A surface crowded with both kinds of charge is hard to bind, because each charged group that loses its water needs a partner in return. The site on this MoaD/ThiS family protein posed that problem, with glutamates and arginines interleaved along a helix and loops of mixed character beside it.

Target sequence: MAEVRFLGAIRKAAGMATFGIDAASVEELLERLRRLMGAAFQEFVFQGEEIQRDVEVAVNGRRISFLGGPTSALSPFDQVTLSINGLRGFPGASSSADDADRYG

Starting nanobody (VHH): EVQLVESGGGVVQPGGSLRLSCAASGFTISDRGMYWYRQAAGIERELIASIFNAGNIDQVDSVKGRFTISRDNSENTMYLQMNSLRAEDTGLYYCATLNFTGTTSSRVWGQGTLVTVSS

Nothing here was measured: structures and binding effects alike are a prediction model's presumably sensible estimates. Residues are numbered sequentially along each chain, not by an antibody scheme. Each trial altered the template, the best design up to that point.

## Trial 1: Tyr35 and Thr104

The binder's tyrosine 35 was changed to proline and threonine 104 to serine. Tyr35 had hydrogen-bonded to target Glu27 and rested against Glu31, while Thr104 met target Arg53. The variant scored far below the template and could not be placed confidently. Proline probably cost the hydrogen bond and strained the backbone, though neither replacement was isolated.

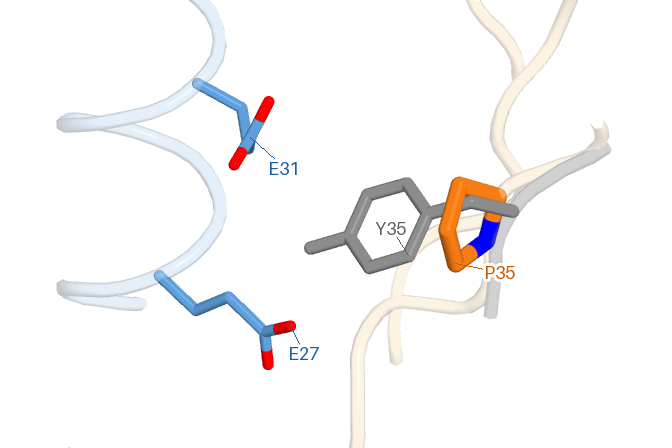
Tyrosine 35 to proline, overlaid on the template pose, with the old side chain gray, the new one orange and target Glu27 and Glu31 blue. Each close-up shows one of several predicted models, with close polar atoms joined by dashes; some don't hold up in repeat predictions, and the text doesn't count them.

## Trial 2: Asn53 and Ser106

Asparagine 53 went to histidine and serine 106 to tyrosine. The originals had only grazed target Ser25 and Glu50, respectively. The pair was predicted to diminish binding sharply. No reliable complex emerged, which such faint contacts did not explain.

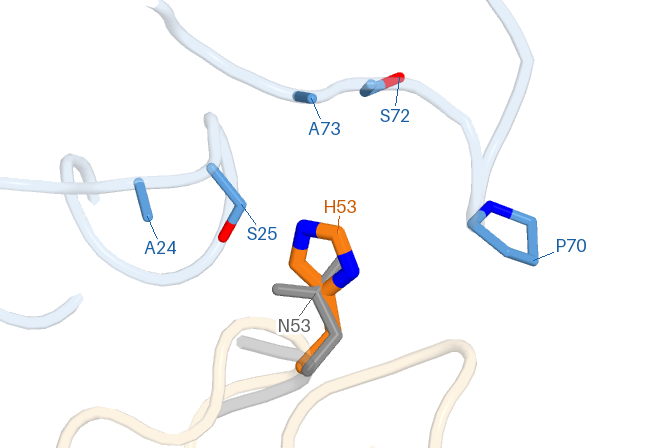
Asparagine 53 to histidine, overlaid on the template pose near target Ala24, Ser25 and Pro70.

## Trial 3: Gly33 and Phe52

Glycine 33 to alanine was combined with phenylalanine 52 to tyrosine. The glycine backbone had hydrogen-bonded to target Glu27, and the ring had lain across target Glu28 and Glu31. The prediction was strongly deleterious, with no dependable binding mode. The added methyl may have crowded the backbone bond.

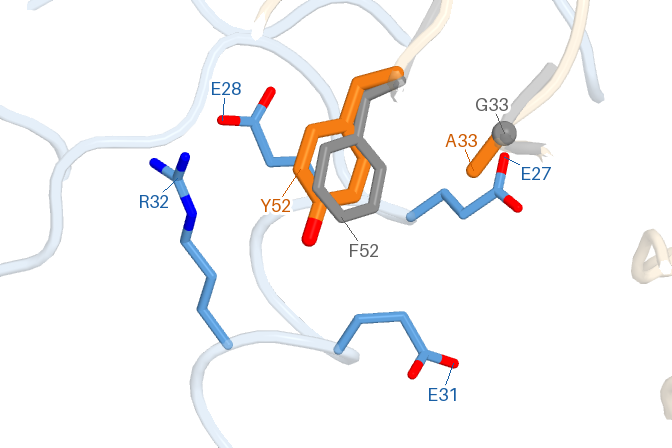
Glycine 33 to alanine and phenylalanine 52 to tyrosine, overlaid on the template pose near target Glu27, Glu28 and Glu31.

## Trial 4: Asp31 and Phe52

Phenylalanine 52 to tyrosine, over target Glu28 and Glu31, was next paired with aspartate 31 to methionine, at a position lacking steady contacts. This variant scored below the template. Its placement was too uncertain to show which replacement was responsible.

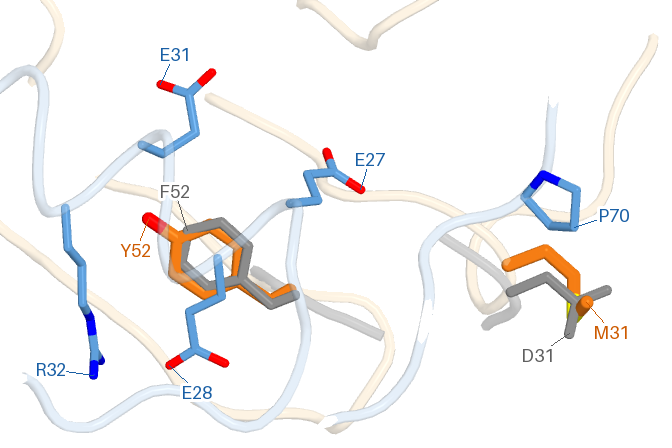
Aspartate 31 to methionine and phenylalanine 52 to tyrosine, with target Glu28, Glu31 and Pro70.

## Trial 5: Asp31 and Asn53

Aspartate 31, without a steady partner, was changed to threonine, and asparagine 53, which brushed target Ser25, to serine. Predicted binding diminished greatly, and no convincing complex formed. Asn53 may have helped shape its own loop, but it was never varied alone.

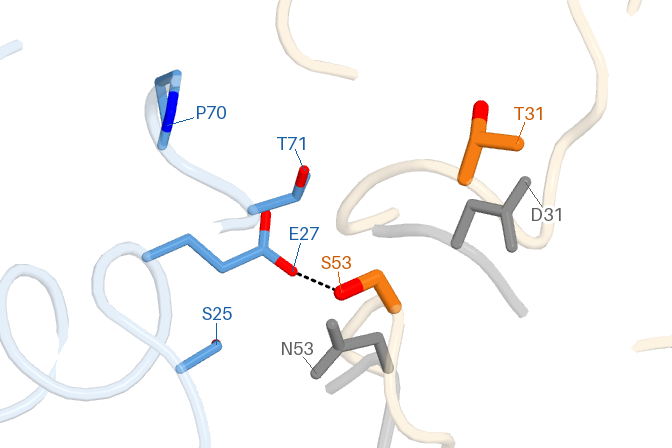
Aspartate 31 to threonine and asparagine 53 to serine, with target Ser25, Glu27 and Thr71.

## Trial 6: Asp58

Aspartate 58 to glycine removed a side chain that had formed salt bridges with target Arg32 and Arg35. The replacement was predicted to be roughly neutral and was not kept. The binder adopted a different pose, with Gly58 skimming target Met16 and Thr18, so the tie did not show that the bridges were dispensable in the original arrangement.

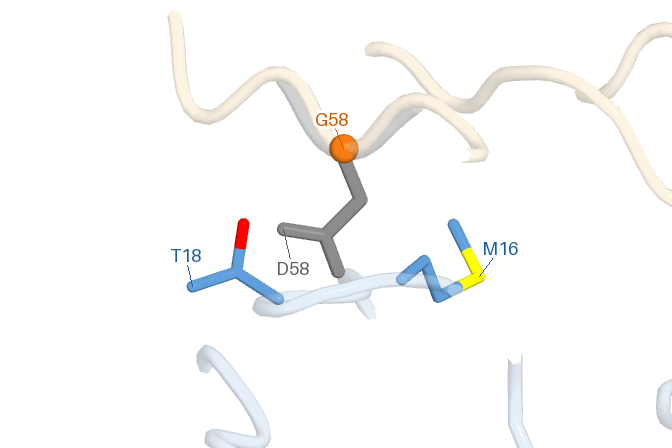
Aspartate 58 to glycine near target Met16 and Thr18, with the old binder overlaid on the new pose.

## Trial 7: Asp31 and Phe100

Aspartate 31 went to serine and phenylalanine 100 to tryptophan. Neither original had touched the target consistently. The pair was predicted to boost binding and entered the template.

Trp100, in CDR3, settled against target Ile64, Gly69 and Pro70, and binder Leu98 also reached Pro70. Ser31 merely grazed target Thr71. The larger ring plausibly helped by covering a nonpolar patch, although the serine may have contributed.

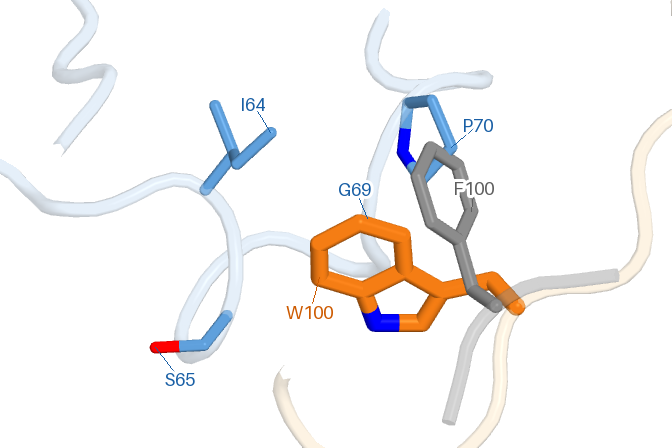
Phenylalanine 100 to tryptophan, with target Ile64, Ser65, Gly69 and Pro70.

## Trial 8: Ser106

Serine 106, at the edge of target Glu50, was changed to arginine. The variant scored about level with the template and was set aside. Arg106 formed no salt bridge and still only brushed Glu50, so the nearby opposite charge apparently offered little.

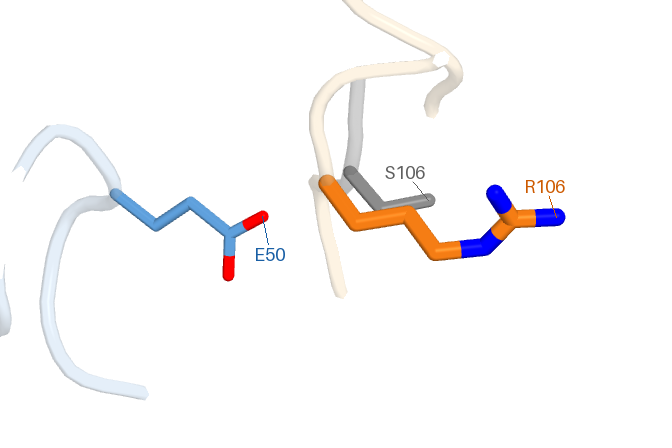
Serine 106 to arginine, with target Glu50.

## Trial 9: Ser31 and Asn53

Serine 31 to glutamate accompanied asparagine 53 to threonine. Both originals had lightly touched target Thr71, and the asparagine also Ser25. The pair was predicted to be deleterious. The new side chains stayed peripheral, but binder Asn56 lost its packing against target Glu28, and Trp100 traded target Gly69 for Ile51. A disturbed CDR2 loop was one possible cause.

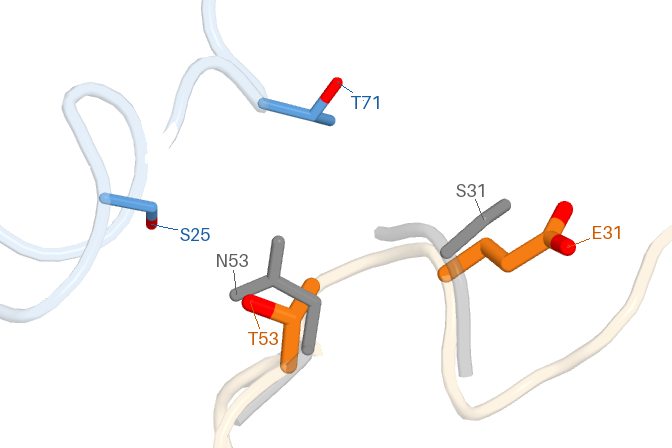
Serine 31 to glutamate and asparagine 53 to threonine, with target Ser25 and Thr71.

## Trial 10: Ser31 and Ser106

Serine 31 was changed to arginine and serine 106 to glycine, positions that had skimmed target Thr71 and Glu50, respectively. The result scored below the template. Those light contacts persisted and binder Arg107 gained a salt bridge to target Glu50, but Trp100 left target Ile64. Glycine may have loosened CDR3.

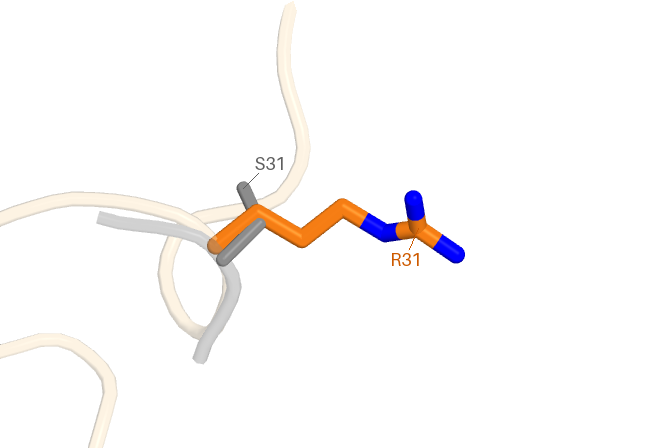
Serine 31 to arginine, with no target residue near enough to draw.

## Trial 11: Trp100 and Arg107

Tryptophan 100 and arginine 107 each went to serine. The ring had covered target Ile64, Gly69 and Pro70, while the arginine had paired with target Glu31 and Glu49. Binding was predicted to diminish severely, and the binder found no trustworthy position. Losing nonpolar cover and charge pairing together probably cost too much.

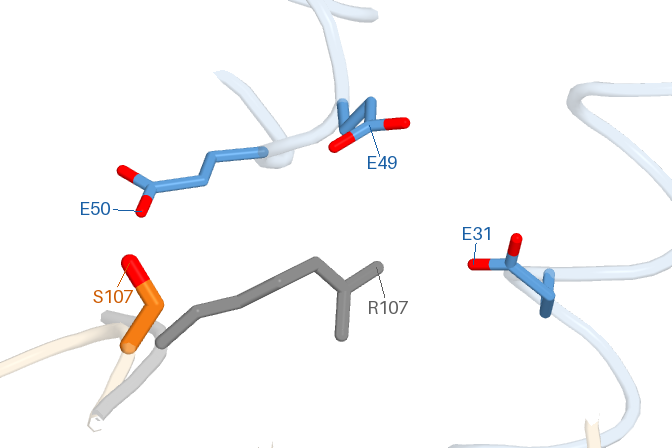
Arginine 107 to serine, overlaid on the template pose near target Glu31, Glu49 and Glu50.

## Trial 12: Phe52 and Ala54

Phenylalanine 52 to tyrosine was joined by alanine 54 to serine. The ring had rested on target Glu28 and Glu31, and the alanine had just reached target Ala24. The variant scored above the template and replaced it.

Tyr52 kept the same partners, while Ser54 added a hydrogen bond to target Glu28. A small hydroxyl donor suits a carboxylate, making serine the likelier contributor, though this was not isolated. Tyrosine, present in the lower-scoring trials 3 and 4, was at least tolerated here.

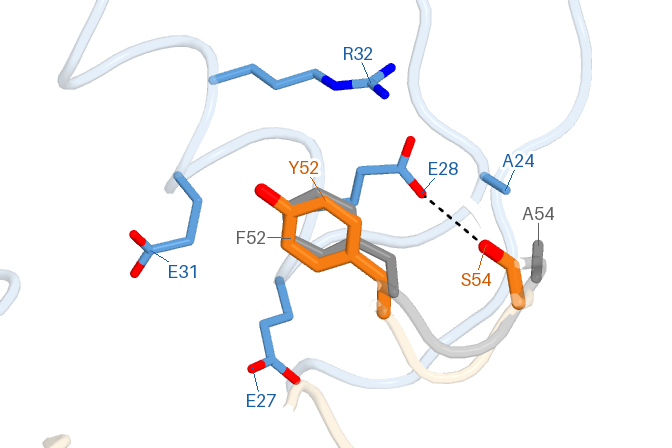
Phenylalanine 52 to tyrosine and alanine 54 to serine, with target Ala24, Glu28 and Glu31.

## Trial 13: Ser105

Serine 105, in marginal contact with target Glu50 and Ile51, was changed to isoleucine. This replacement was predicted to be beneficial and was carried forward.

Ile105 nestled against target Ile51 and Pro70, and binder Trp100 gained a hydrogen bond to the backbone of target Gly68. Burying more of the nonpolar patch apparently outweighed the loss of the salt bridge from binder Arg107 to target Glu49.

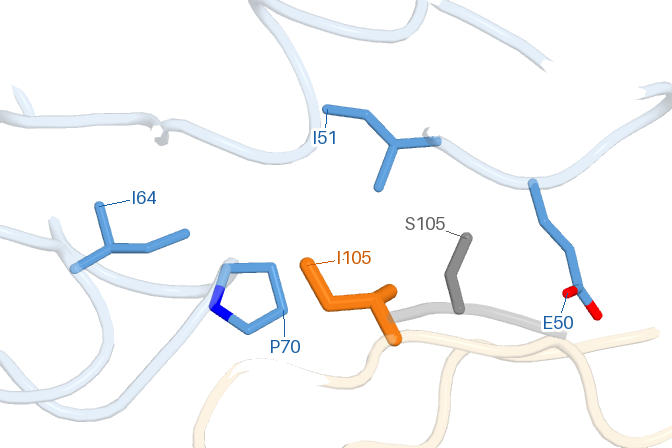
Serine 105 to isoleucine, with target Glu50, Ile51, Ile64 and Pro70.

## Trial 14: Ser50 and Asp58

Serine 50, which grazed target Arg35, went to arginine, and aspartate 58, salt-bridged to target Arg32, went to glutamate. The pair scored far below the template and gave no credible pose. Repulsion between arginines or an overlong acid could have been responsible.

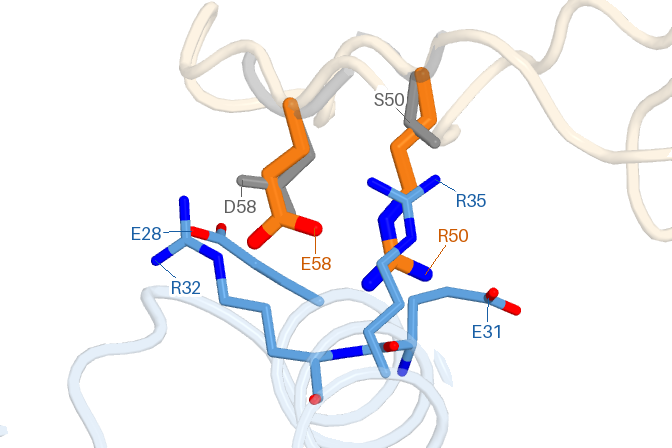
Serine 50 to arginine and aspartate 58 to glutamate, overlaid on the template pose near target Arg32 and Arg35.

## Trial 15: Arg32 and Asp58

The binder's arginine 32, lightly touching target Glu27 and Thr71, was changed to tyrosine, and aspartate 58, paired with the target's own Arg32, to isoleucine. Together they were predicted to be highly deleterious. Tyr32 leaned on target Thr71 and Ile58 on target Glu31, Arg32 and Arg35, but the salt bridge vanished, as did the bond from Ser54 to target Glu28. Nonpolar contact seemed a poor substitute among these charges.

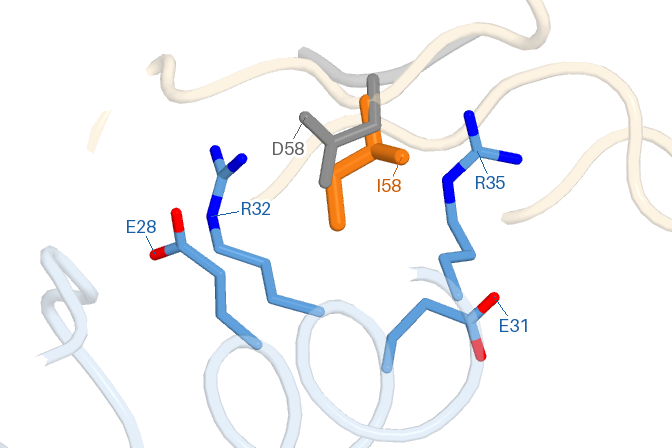
Aspartate 58 to isoleucine, with target Glu31, Arg32 and Arg35.

## Trial 16: Gly33

Glycine 33 to alanine was tested alone, where the backbone had bonded to target Glu27. It was predicted to diminish binding drastically, leaving no well-defined complex. The close approach probably required glycine's small size or backbone freedom, which could also account for trial 3.

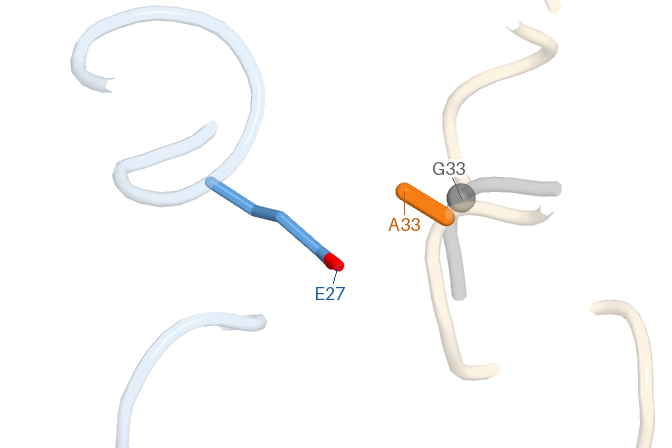
Glycine 33 to alanine, with target Glu27.

## Trial 17: Asp58

Aspartate 58 to glutamine put a longer, neutral amide in place of the partner of target Arg32. The variant scored far below the template, and its placement was unreliable. This binding mode seemed to need the short acid, since glycine had broken even only in another pose.

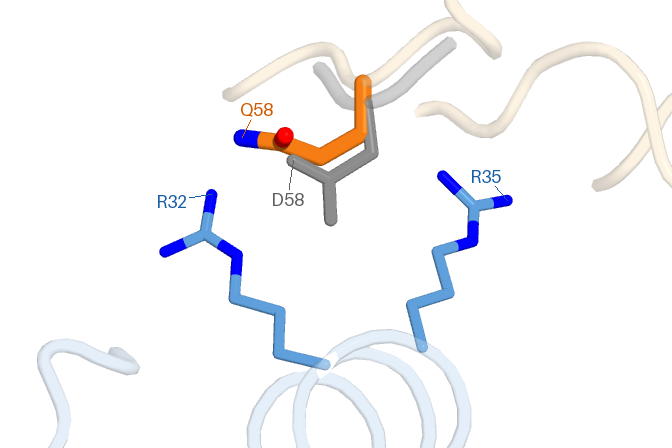
Aspartate 58 to glutamine, overlaid on the template pose near target Arg32 and Arg35.

## Trial 18: Tyr52 and Leu98

Tyrosine 52, over target Glu28 and Glu31, was returned to phenylalanine, and leucine 98, against target Glu27 and Pro70, went to arginine. A strongly deleterious effect was predicted.

Phe52 kept the ring's contacts, and Arg98 formed salt bridges with target Glu27, Glu31 and Glu50. However, binder Arg107 switched from target Glu31 to Glu49 and Glu50, Ile105 left target Ile51, and Trp100 lost its bond to target Gly68. The new ion pairs probably could not repay that disruption and the cost of burying charge.

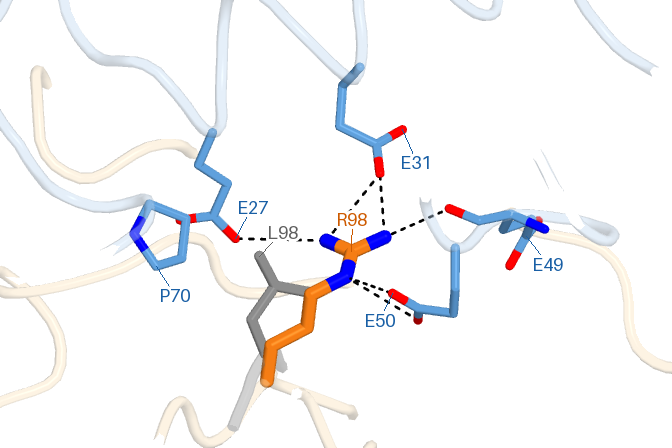
Leucine 98 to arginine, with target Glu27, Glu31, Glu49 and Glu50.

## Trial 19: Gly102 and Arg107

Glycine 102 to histidine came with arginine 107 to tyrosine. The glycine had brushed target Ser65, while the arginine had engaged target Glu31 and the Glu49 backbone. The variant scored far below the template and lacked a convincing pose. As in trial 11, the missing positive charge was a plausible but unisolated cause.

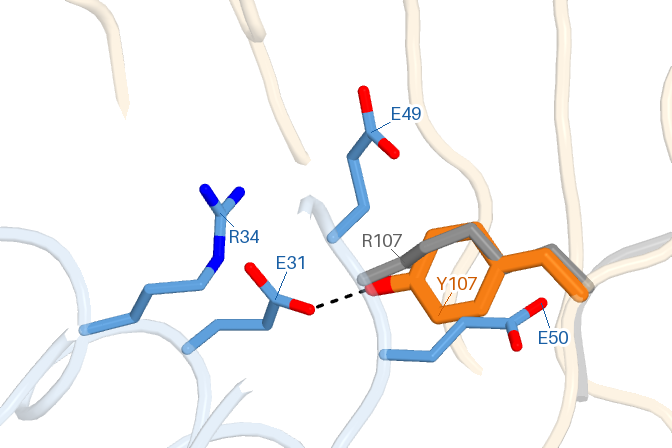
Arginine 107 to tyrosine, with target Glu31, Arg34, Glu49 and Glu50.

## The resulting design

The best design was that of trial 13, combining aspartate 31 to serine, phenylalanine 52 to tyrosine, alanine 54 to serine, phenylalanine 100 to tryptophan and serine 105 to isoleucine. It scored far above the start, and its interface was predicted with moderate confidence.

Final sequence: EVQLVESGGGVVQPGGSLRLSCAASGFTISSRGMYWYRQAAGIERELIASIYNSGNIDQVDSVKGRFTISRDNSENTMYLQMNSLRAEDTGLYYCATLNWTGTTISRVWGQGTLVTVSS

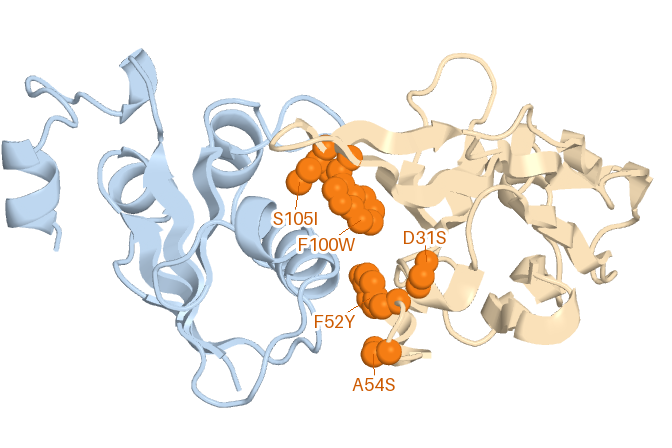
The final complex, with the target pale blue, the binder pale orange and side chains differing from the start as orange spheres.

Against the charged helix, the predictions favored closely fitted partners: Gly33 and Tyr35 for target Glu27, an aromatic ring at binder position 52, and the small donors Ser54 and Asn56 for target Glu28. Binder Asp58 and Arg107 supplied opposite charges for target Arg32 and Glu31, while framework Tyr37 and Trp109 met target Glu49. Over the patch around target Ile51, Gly69 and Pro70, they favored substantial nonpolar side chains, namely Leu98, Trp100 and Ile105.

The predictions argued most directly against alanine at binder position 33 and glutamine at 58. Paired replacements also cautioned against disturbing Tyr35, Asn53 or Arg107, and against arginine at 50 or 98. Overall, they favored covering the nonpolar patch and preserving the polar contacts to the helix over adding more charge.